Scientist: A tryptophan on one strand stands out at this site, with leucines beside it and arginines around it. The target is a bacterial Peptidase S24/S26A/S26B/S26C domain-containing protein, and the binder is a nanobody, numbered sequentially along its chain.

The target sequence is MDERQWAIVAVDALARGEVVQVRPRGHSMRGRIEDGSRVTLAPCLPDDLAVGDVVLARVRGWLLVLHQIVDIQAGRFQIGTTSGRIDGWVSAADIVGRVIAVEESDESFHEI

The starting nanobody is QVQLVESGGGSVQAGGSLRLSCAASGNTSRVFARGWFRQGPGKEREGVASIYVSTGWIYYTDSVKGRFTISQDNAKNTIYLQMNSLKPEDTAMYFCAGADDDDDDDDDDDDDEYWGRGTQVTVSS

Predicted starting complex, target first:
């Protein structure tokens, strides 16, 4: 099955300026976003982004990931995982949306 | 393992067209994205066009929109890049790529990327 469907749905909604909820799969954000958590994504402006924000981004020219901003330099954003893996640098145009809420499957609610 | 073989490169005058092909073989069942990249002389490799296999969602870099078209033929495990209205700045080695949703070691989900050896496209004025 296409485990990336949630990202495509989110990209389309965010491109329309909509807030969207999805359940991302994977462990790349373990400790911040657990596999299967309900994540709320919102459109964002580059000026609103900070180190530590979790974003839906296109990295390395093609792959959609839900990872965190680990550095910002000269209007570009370095994207990485909670384990310290670095995806690379992207431009503002590559950032599709920002996570504004995380809800774990057991009723927990977290803003990040 | 996934193996990727590009073909269709060559030389053409500005305004001309070329069609690249990239055949995939091996265990392609987990490949979720395929795409085209290019690297011009003295430049970093850049993404050109990509497609998410099951949804058909397509991305193009701005400099090729309206001129290049990515497509797939799943029966042949092949993607294509139709390049029209070629310009000298399109001169580059073109690589096809695939990403699969590789294993889950307990620490991190890391996607594997597979790359072809490239095919040269040269556009003269």

Colleague: That is the target's Trp62. Every structure and binding outcome here is predicted, and none is measured.

Scientist: What happens when the binder's CDR2 changes tryptophan 57 to tyrosine?

Colleague: Trp57 rests against the target's Ile8 and Leu64. The candidate is predicted to bind more tightly and becomes the working design. Tyrosine keeps Ile8, trades Leu64 for Val11 and hydrogen bonds to Arg58, while the binder's Asp101 gains a salt bridge to Arg4. A ring with a hydroxyl probably suits this border between hydrophobic and charged surface.

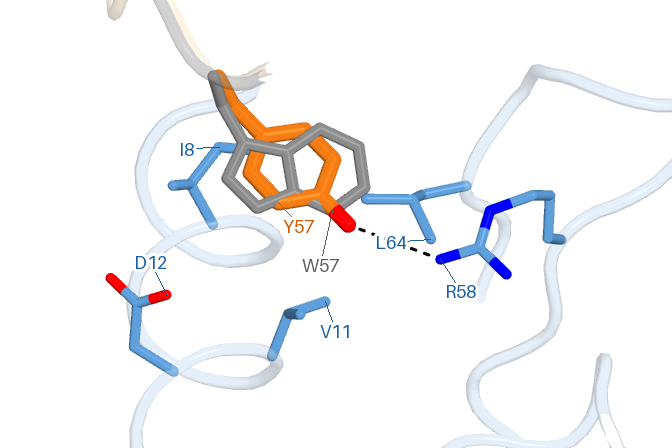
Tryptophan 57 to tyrosine, with the old side chain gray, the new one orange, and target residues including Ile8, Val11 and Arg58 blue. Only one of the repeated predictions is pictured each time, with dashes for its possible hydrogen bonds; a bond that most other predictions lack is treated as absent in the text.

Scientist: And alanine 33 to leucine, in CDR1?

Colleague: Ala33 touches the target's Trp62. Predicted binding is improved, so the swap stays. Leucine reaches Leu63 as well, which the binder's Ala99 stops touching. The larger side chain likely fills this hydrophobic space better.

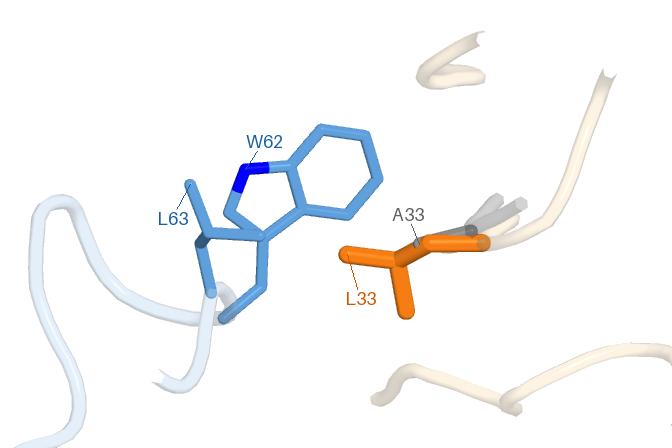
Alanine 33 to leucine, beside the target's Trp62 and Leu63.

Scientist: What about glycine 35 to glutamine, in the same loop?

Colleague: Gly35 only grazes the target's Trp62. Predicted binding is sharply reduced, and the swap is dropped. No reliable bound arrangement emerges, so I can only suspect that a side chain has no room there.

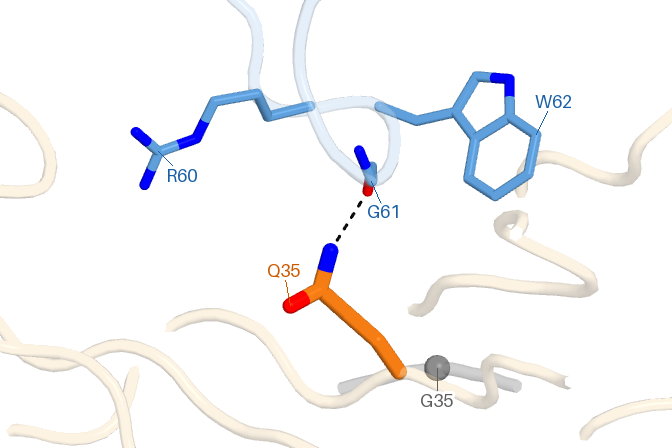
Glycine 35 to glutamine, with the target's Arg60, Gly61 and Trp62.

Scientist: Back in CDR2, how does tyrosine 57 to leucine fare?

Colleague: Tyr57 lies against the target's Ile8 and Val11. This candidate is predicted to bind more weakly, so tyrosine remains. Leucine keeps both contacts, which suggests that hydrophobic packing alone falls short of what tyrosine's ring and hydroxyl offer.

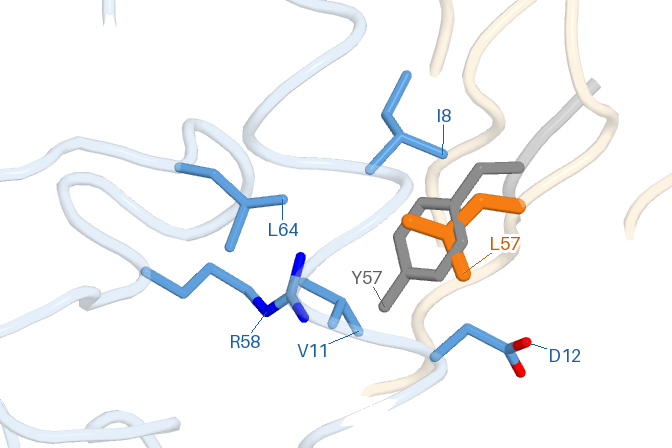
Tyrosine 57 to leucine, near the target's Ile8, Val11 and Arg58.

Scientist: Suppose CDR3 changes alanine 97 to threonine.

Colleague: Ala97 sits against the target's Trp62. The candidate is predicted to bind far more weakly and is set aside. Its placement on the target is uncertain, leaving no contacts to interpret. Perhaps a branched side chain crowds the tryptophan.

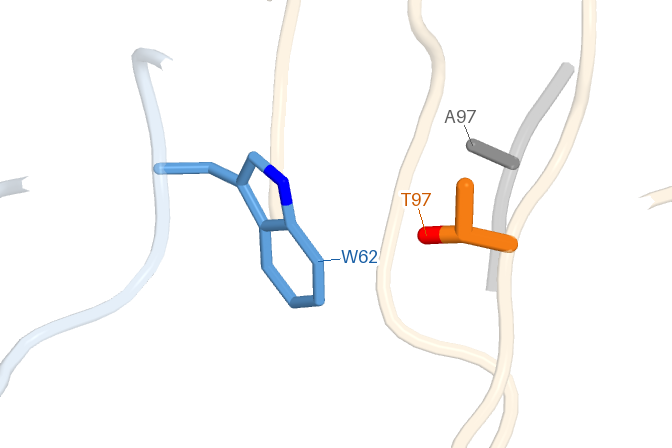
Alanine 97 to threonine, next to the target's Trp62.

Scientist: How about arginine 34 to methionine together with aspartate 111 to valine?

Colleague: Arg34 in CDR1 hardly meets the target's Trp62, and Asp111 in CDR3 forms a salt bridge with its Arg4. With the pair, predicted binding is improved, and both enter the working design. Met34 remains marginal, while Val111 packs against Leu63. The binder's Asp110 gains a salt bridge to Arg60, though its Tyr52 leaves Arg4. Covering more hydrophobic surface may help, but neither swap can be credited separately.

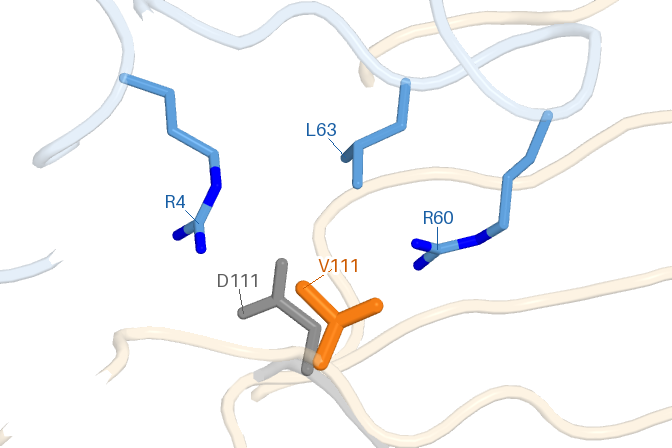
Aspartate 111 to valine, with the target's Arg4, Arg60 and Leu63.

Scientist: What does alanine 99 to lysine do in CDR3?

Colleague: Ala99 also contacts the target's Trp62. Predicted binding is reduced, so alanine stays. Lysine touches Trp62 and Leu63 but brings its positive charge close to Arg60. The binder's Asp108 and Asp109 lose backbone hydrogen bonds to Arg85 and His27, respectively. Repulsion plausibly outweighs the extra packing.

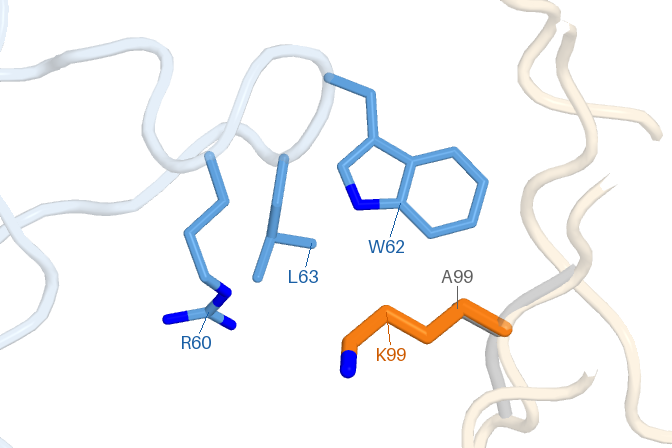
Alanine 99 to lysine, near the target's Arg60, Trp62 and Leu63.

Scientist: And serine 50 to tyrosine with aspartate 110 to serine?

Colleague: Ser50 in CDR2 touches the target's Trp62, while Asp110 in CDR3 forms salt bridges with Arg60 and Arg85. The combination is predicted to bind more weakly, and neither swap is kept. Tyr50 contacts Trp62 and hydrogen bonds to Arg58, but the binder's Tyr57 loses its hold on Arg58 and Val11. Ser110 only brushes Arg85. Either competition between the tyrosines or the missing charge could be responsible.

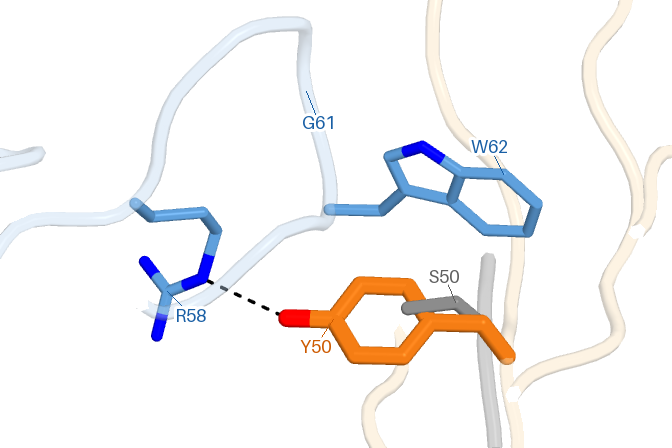
Serine 50 to tyrosine, with the target's Arg58, Gly61 and Trp62.

Scientist: Where does glycine 98 to threonine lead?

Colleague: Gly98 in CDR3 has only a glancing contact with the target's Trp62. Predicted binding is essentially unchanged, and the working design keeps glycine. Threonine is just as peripheral, which may explain the tolerance, although the binder's Ser54 loses its hydrogen bond to Asp2.

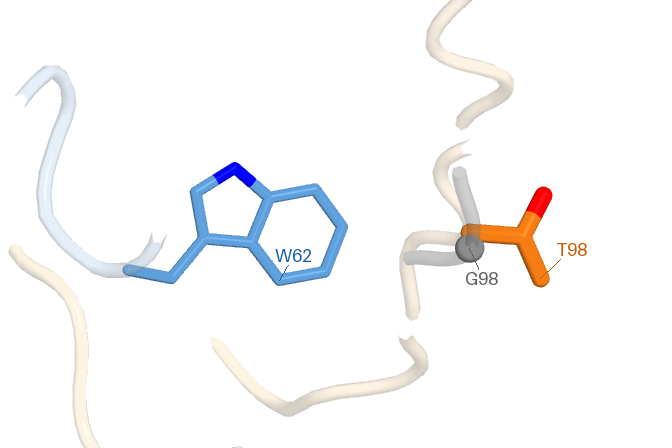
Glycine 98 to threonine, beside the target's Trp62.

Scientist: Take leucine 33 to methionine.

Colleague: Leu33 in CDR1 packs against the target's Trp62 and Leu63. With methionine, the nanobody is predicted to bind more weakly, so leucine stays. Both contacts persist, and the binder's Tyr52 regains Arg4, so the contacts don't explain the drop. Leucine's branched shape may simply fit better.

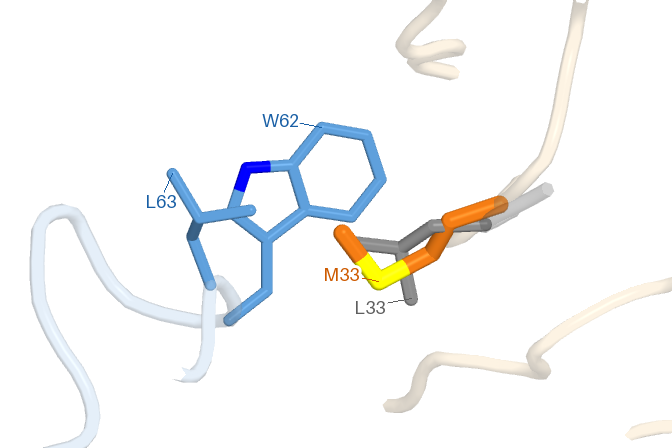
Leucine 33 to methionine, with the target's Trp62 and Leu63.

Scientist: What comes of tyrosine 52 to valine?

Colleague: Tyr52 in CDR2 lies against the target's Ile8 and Leu64 and hydrogen bonds to the Leu64 backbone. Predicted binding is greatly reduced, and the swap is discarded. Valine scarcely reaches Ile8, and the binder's Asp107 loses its salt bridge to Arg30. Valine is probably too short to span helix and strand, and it has no hydroxyl.

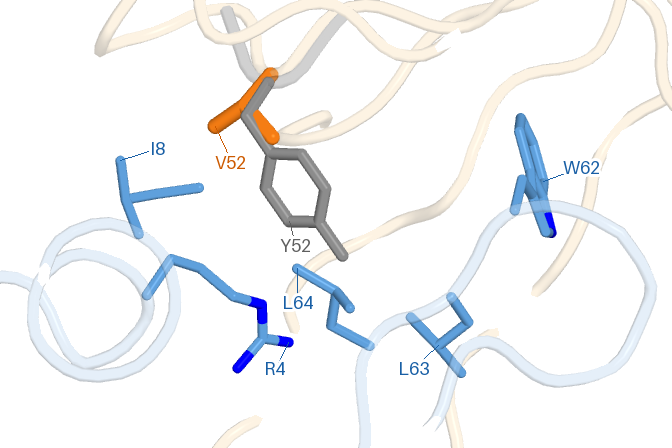
Tyrosine 52 to valine, among target residues including Ile8 and Leu64.

Scientist: Consider phenylalanine 32 to tyrosine alongside alanine 97 to leucine.

Colleague: Phe32 in CDR1 rests on the target's Arg4 and Leu63, and Ala97 on Trp62. This candidate is predicted to bind much more weakly and goes no further. Tyr32 keeps only Arg4. Leu97 still touches Trp62, but the binder loses polar links to Arg58, Arg60 and Arg85. Crowding at 97 would fit the threonine result, though either swap could contribute.

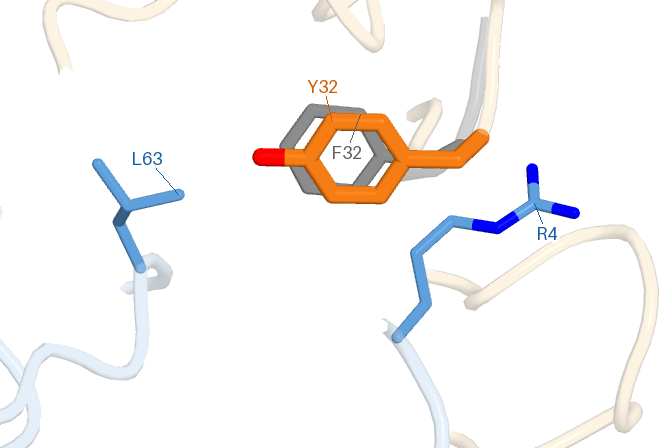
Phenylalanine 32 to tyrosine, with the target's Arg4 and Leu63.

Scientist: And phenylalanine 32 to histidine with aspartate 108 to glutamate?

Colleague: Phe32 has those same partners. Asp108 in CDR3 engages the target's Arg85 through packing, a salt bridge and a backbone hydrogen bond. Predicted binding is heavily reduced, so both originals remain. His32 finds no stable contact, and Glu108 retains only the salt bridge. A more polar ring may suit Leu63 poorly, but the longer acid could also be at fault.

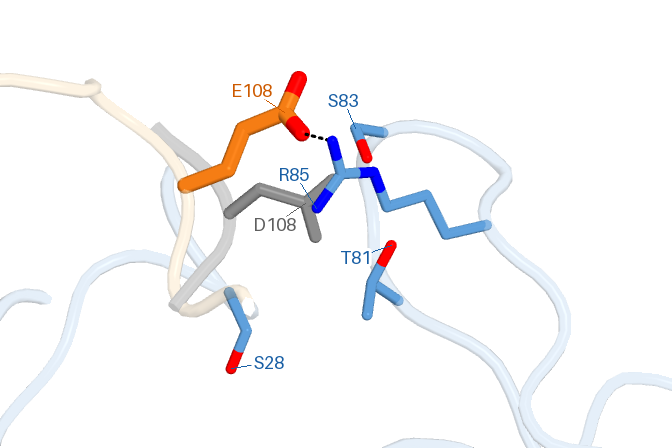
Aspartate 108 to glutamate, near the target's Ser28, Thr81, Ser83 and Arg85.

Scientist: Next door in CDR3, what about aspartate 109 to asparagine?

Colleague: Asp109 lies along the target's Gly26 and His27 and hydrogen bonds to the backbone of His27 and Ser28. Predicted binding is about the same, and aspartate is retained. Asparagine leaves that loop and just skims Arg85, while the binder's Asp108 picks up Ser28 and Ser83. This acidic stretch seems able to rearrange at little cost.

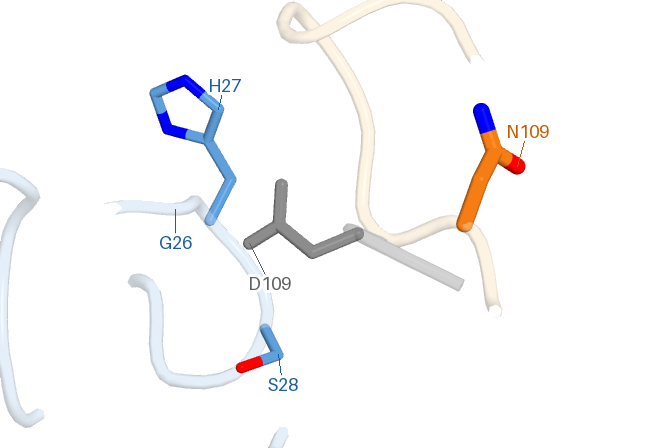
Aspartate 109 to asparagine, with the target's Gly26, His27 and Ser28.

Scientist: How do glycine 35 to asparagine and valine 111 to proline do together?

Colleague: Gly35 is barely in contact with the target's Trp62, and Val111 leans on Leu63. The candidate is predicted to bind far more weakly, leaving the working design as it is. Asn35 packs against Trp62 and Pro111 keeps Leu63, but the binder's Ser50 loses Trp62, its Glu113 loses a hydrogen bond to that tryptophan, and its Tyr57 loses one to Arg58. Asparagine may be crowding the ring, or proline constraining CDR3.

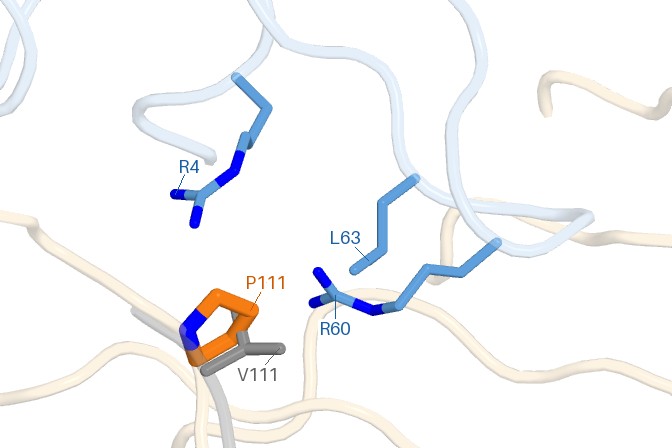
Valine 111 to proline, with the target's Arg4, Arg60 and Leu63.

Scientist: What about glycine 35 to arginine with serine 54 to methionine?

Colleague: Gly35 again just grazes the target's Trp62, while Ser54 in CDR2 hydrogen bonds to Asp2. Here predicted binding is severely reduced, and neither swap survives. Arg35 bonds to the Arg60 backbone and touches Gly61, while Met54 merely packs against Asp2. The nanobody shifts, and its Leu33, Phe37 and Ala97 all lose Trp62, although its Tyr52 and Tyr59 make new contacts there. Bulk at 35 is a likely cause, given the other results at that position, but methionine's share is unknown.

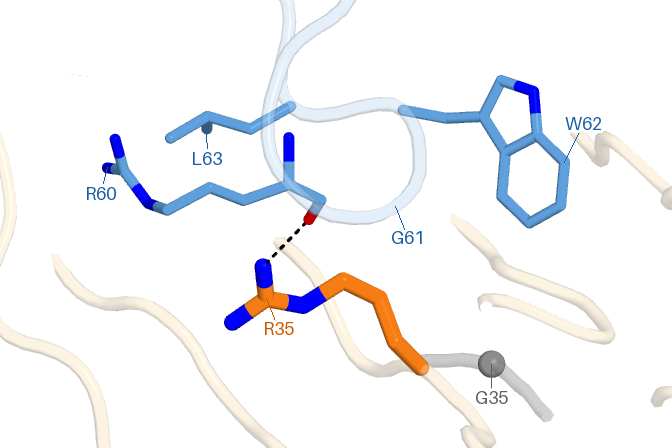
Glycine 35 to arginine, with the target's Arg60, Gly61, Trp62 and Leu63.

Scientist: Which design comes out best overall?

Colleague: The one carrying tryptophan 57 to tyrosine, alanine 33 to leucine, arginine 34 to methionine and aspartate 111 to valine. It is predicted to bind far more tightly than the start, with a confidently modelled interface.

Its sequence is QVQLVESGGGSVQAGGSLRLSCAASGNTSRVFLMGWFRQGPGKEREGVASIYVSTGYIYYTDSVKGRFTISQDNAKNTIYLQMNSLKPEDTAMYFCAGADDDDDDDDDDDVDEYWGRGTQVTVSS

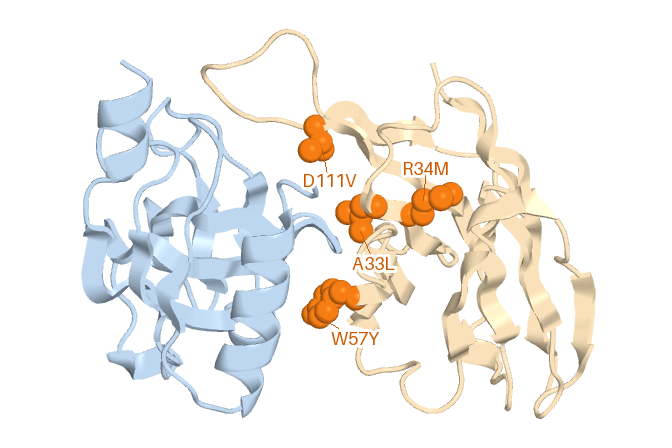
The final complex, with the target pale blue, the binder pale orange and the side chains that differ from the start as orange spheres.

Scientist: So what does this target want from a binder?

Colleague: The predictions favor a close fit around its Trp62, built from the binder's Leu33, Phe37, Ser50, Ala97, Ala99 and Glu113, with glycine leaving room at 35. The target's Leu63 suits hydrophobic partners such as Phe32, Leu33 and Val111. Tyrosines at binder positions 52 and 57 cover the target's Ile8 while hydrogen bonding to the Leu64 backbone and Arg58. Around this core, CDR3 acids pair with the target's Arg4, Arg30, Arg60 and Arg85, though the charge at 109 appears dispensable.

The predictions argue against larger side chains at 35 or 97, a positive charge at 99, and small aliphatic replacements for either tyrosine. More polar rings at 32 also look unfavorable, although that evidence comes only from paired swaps.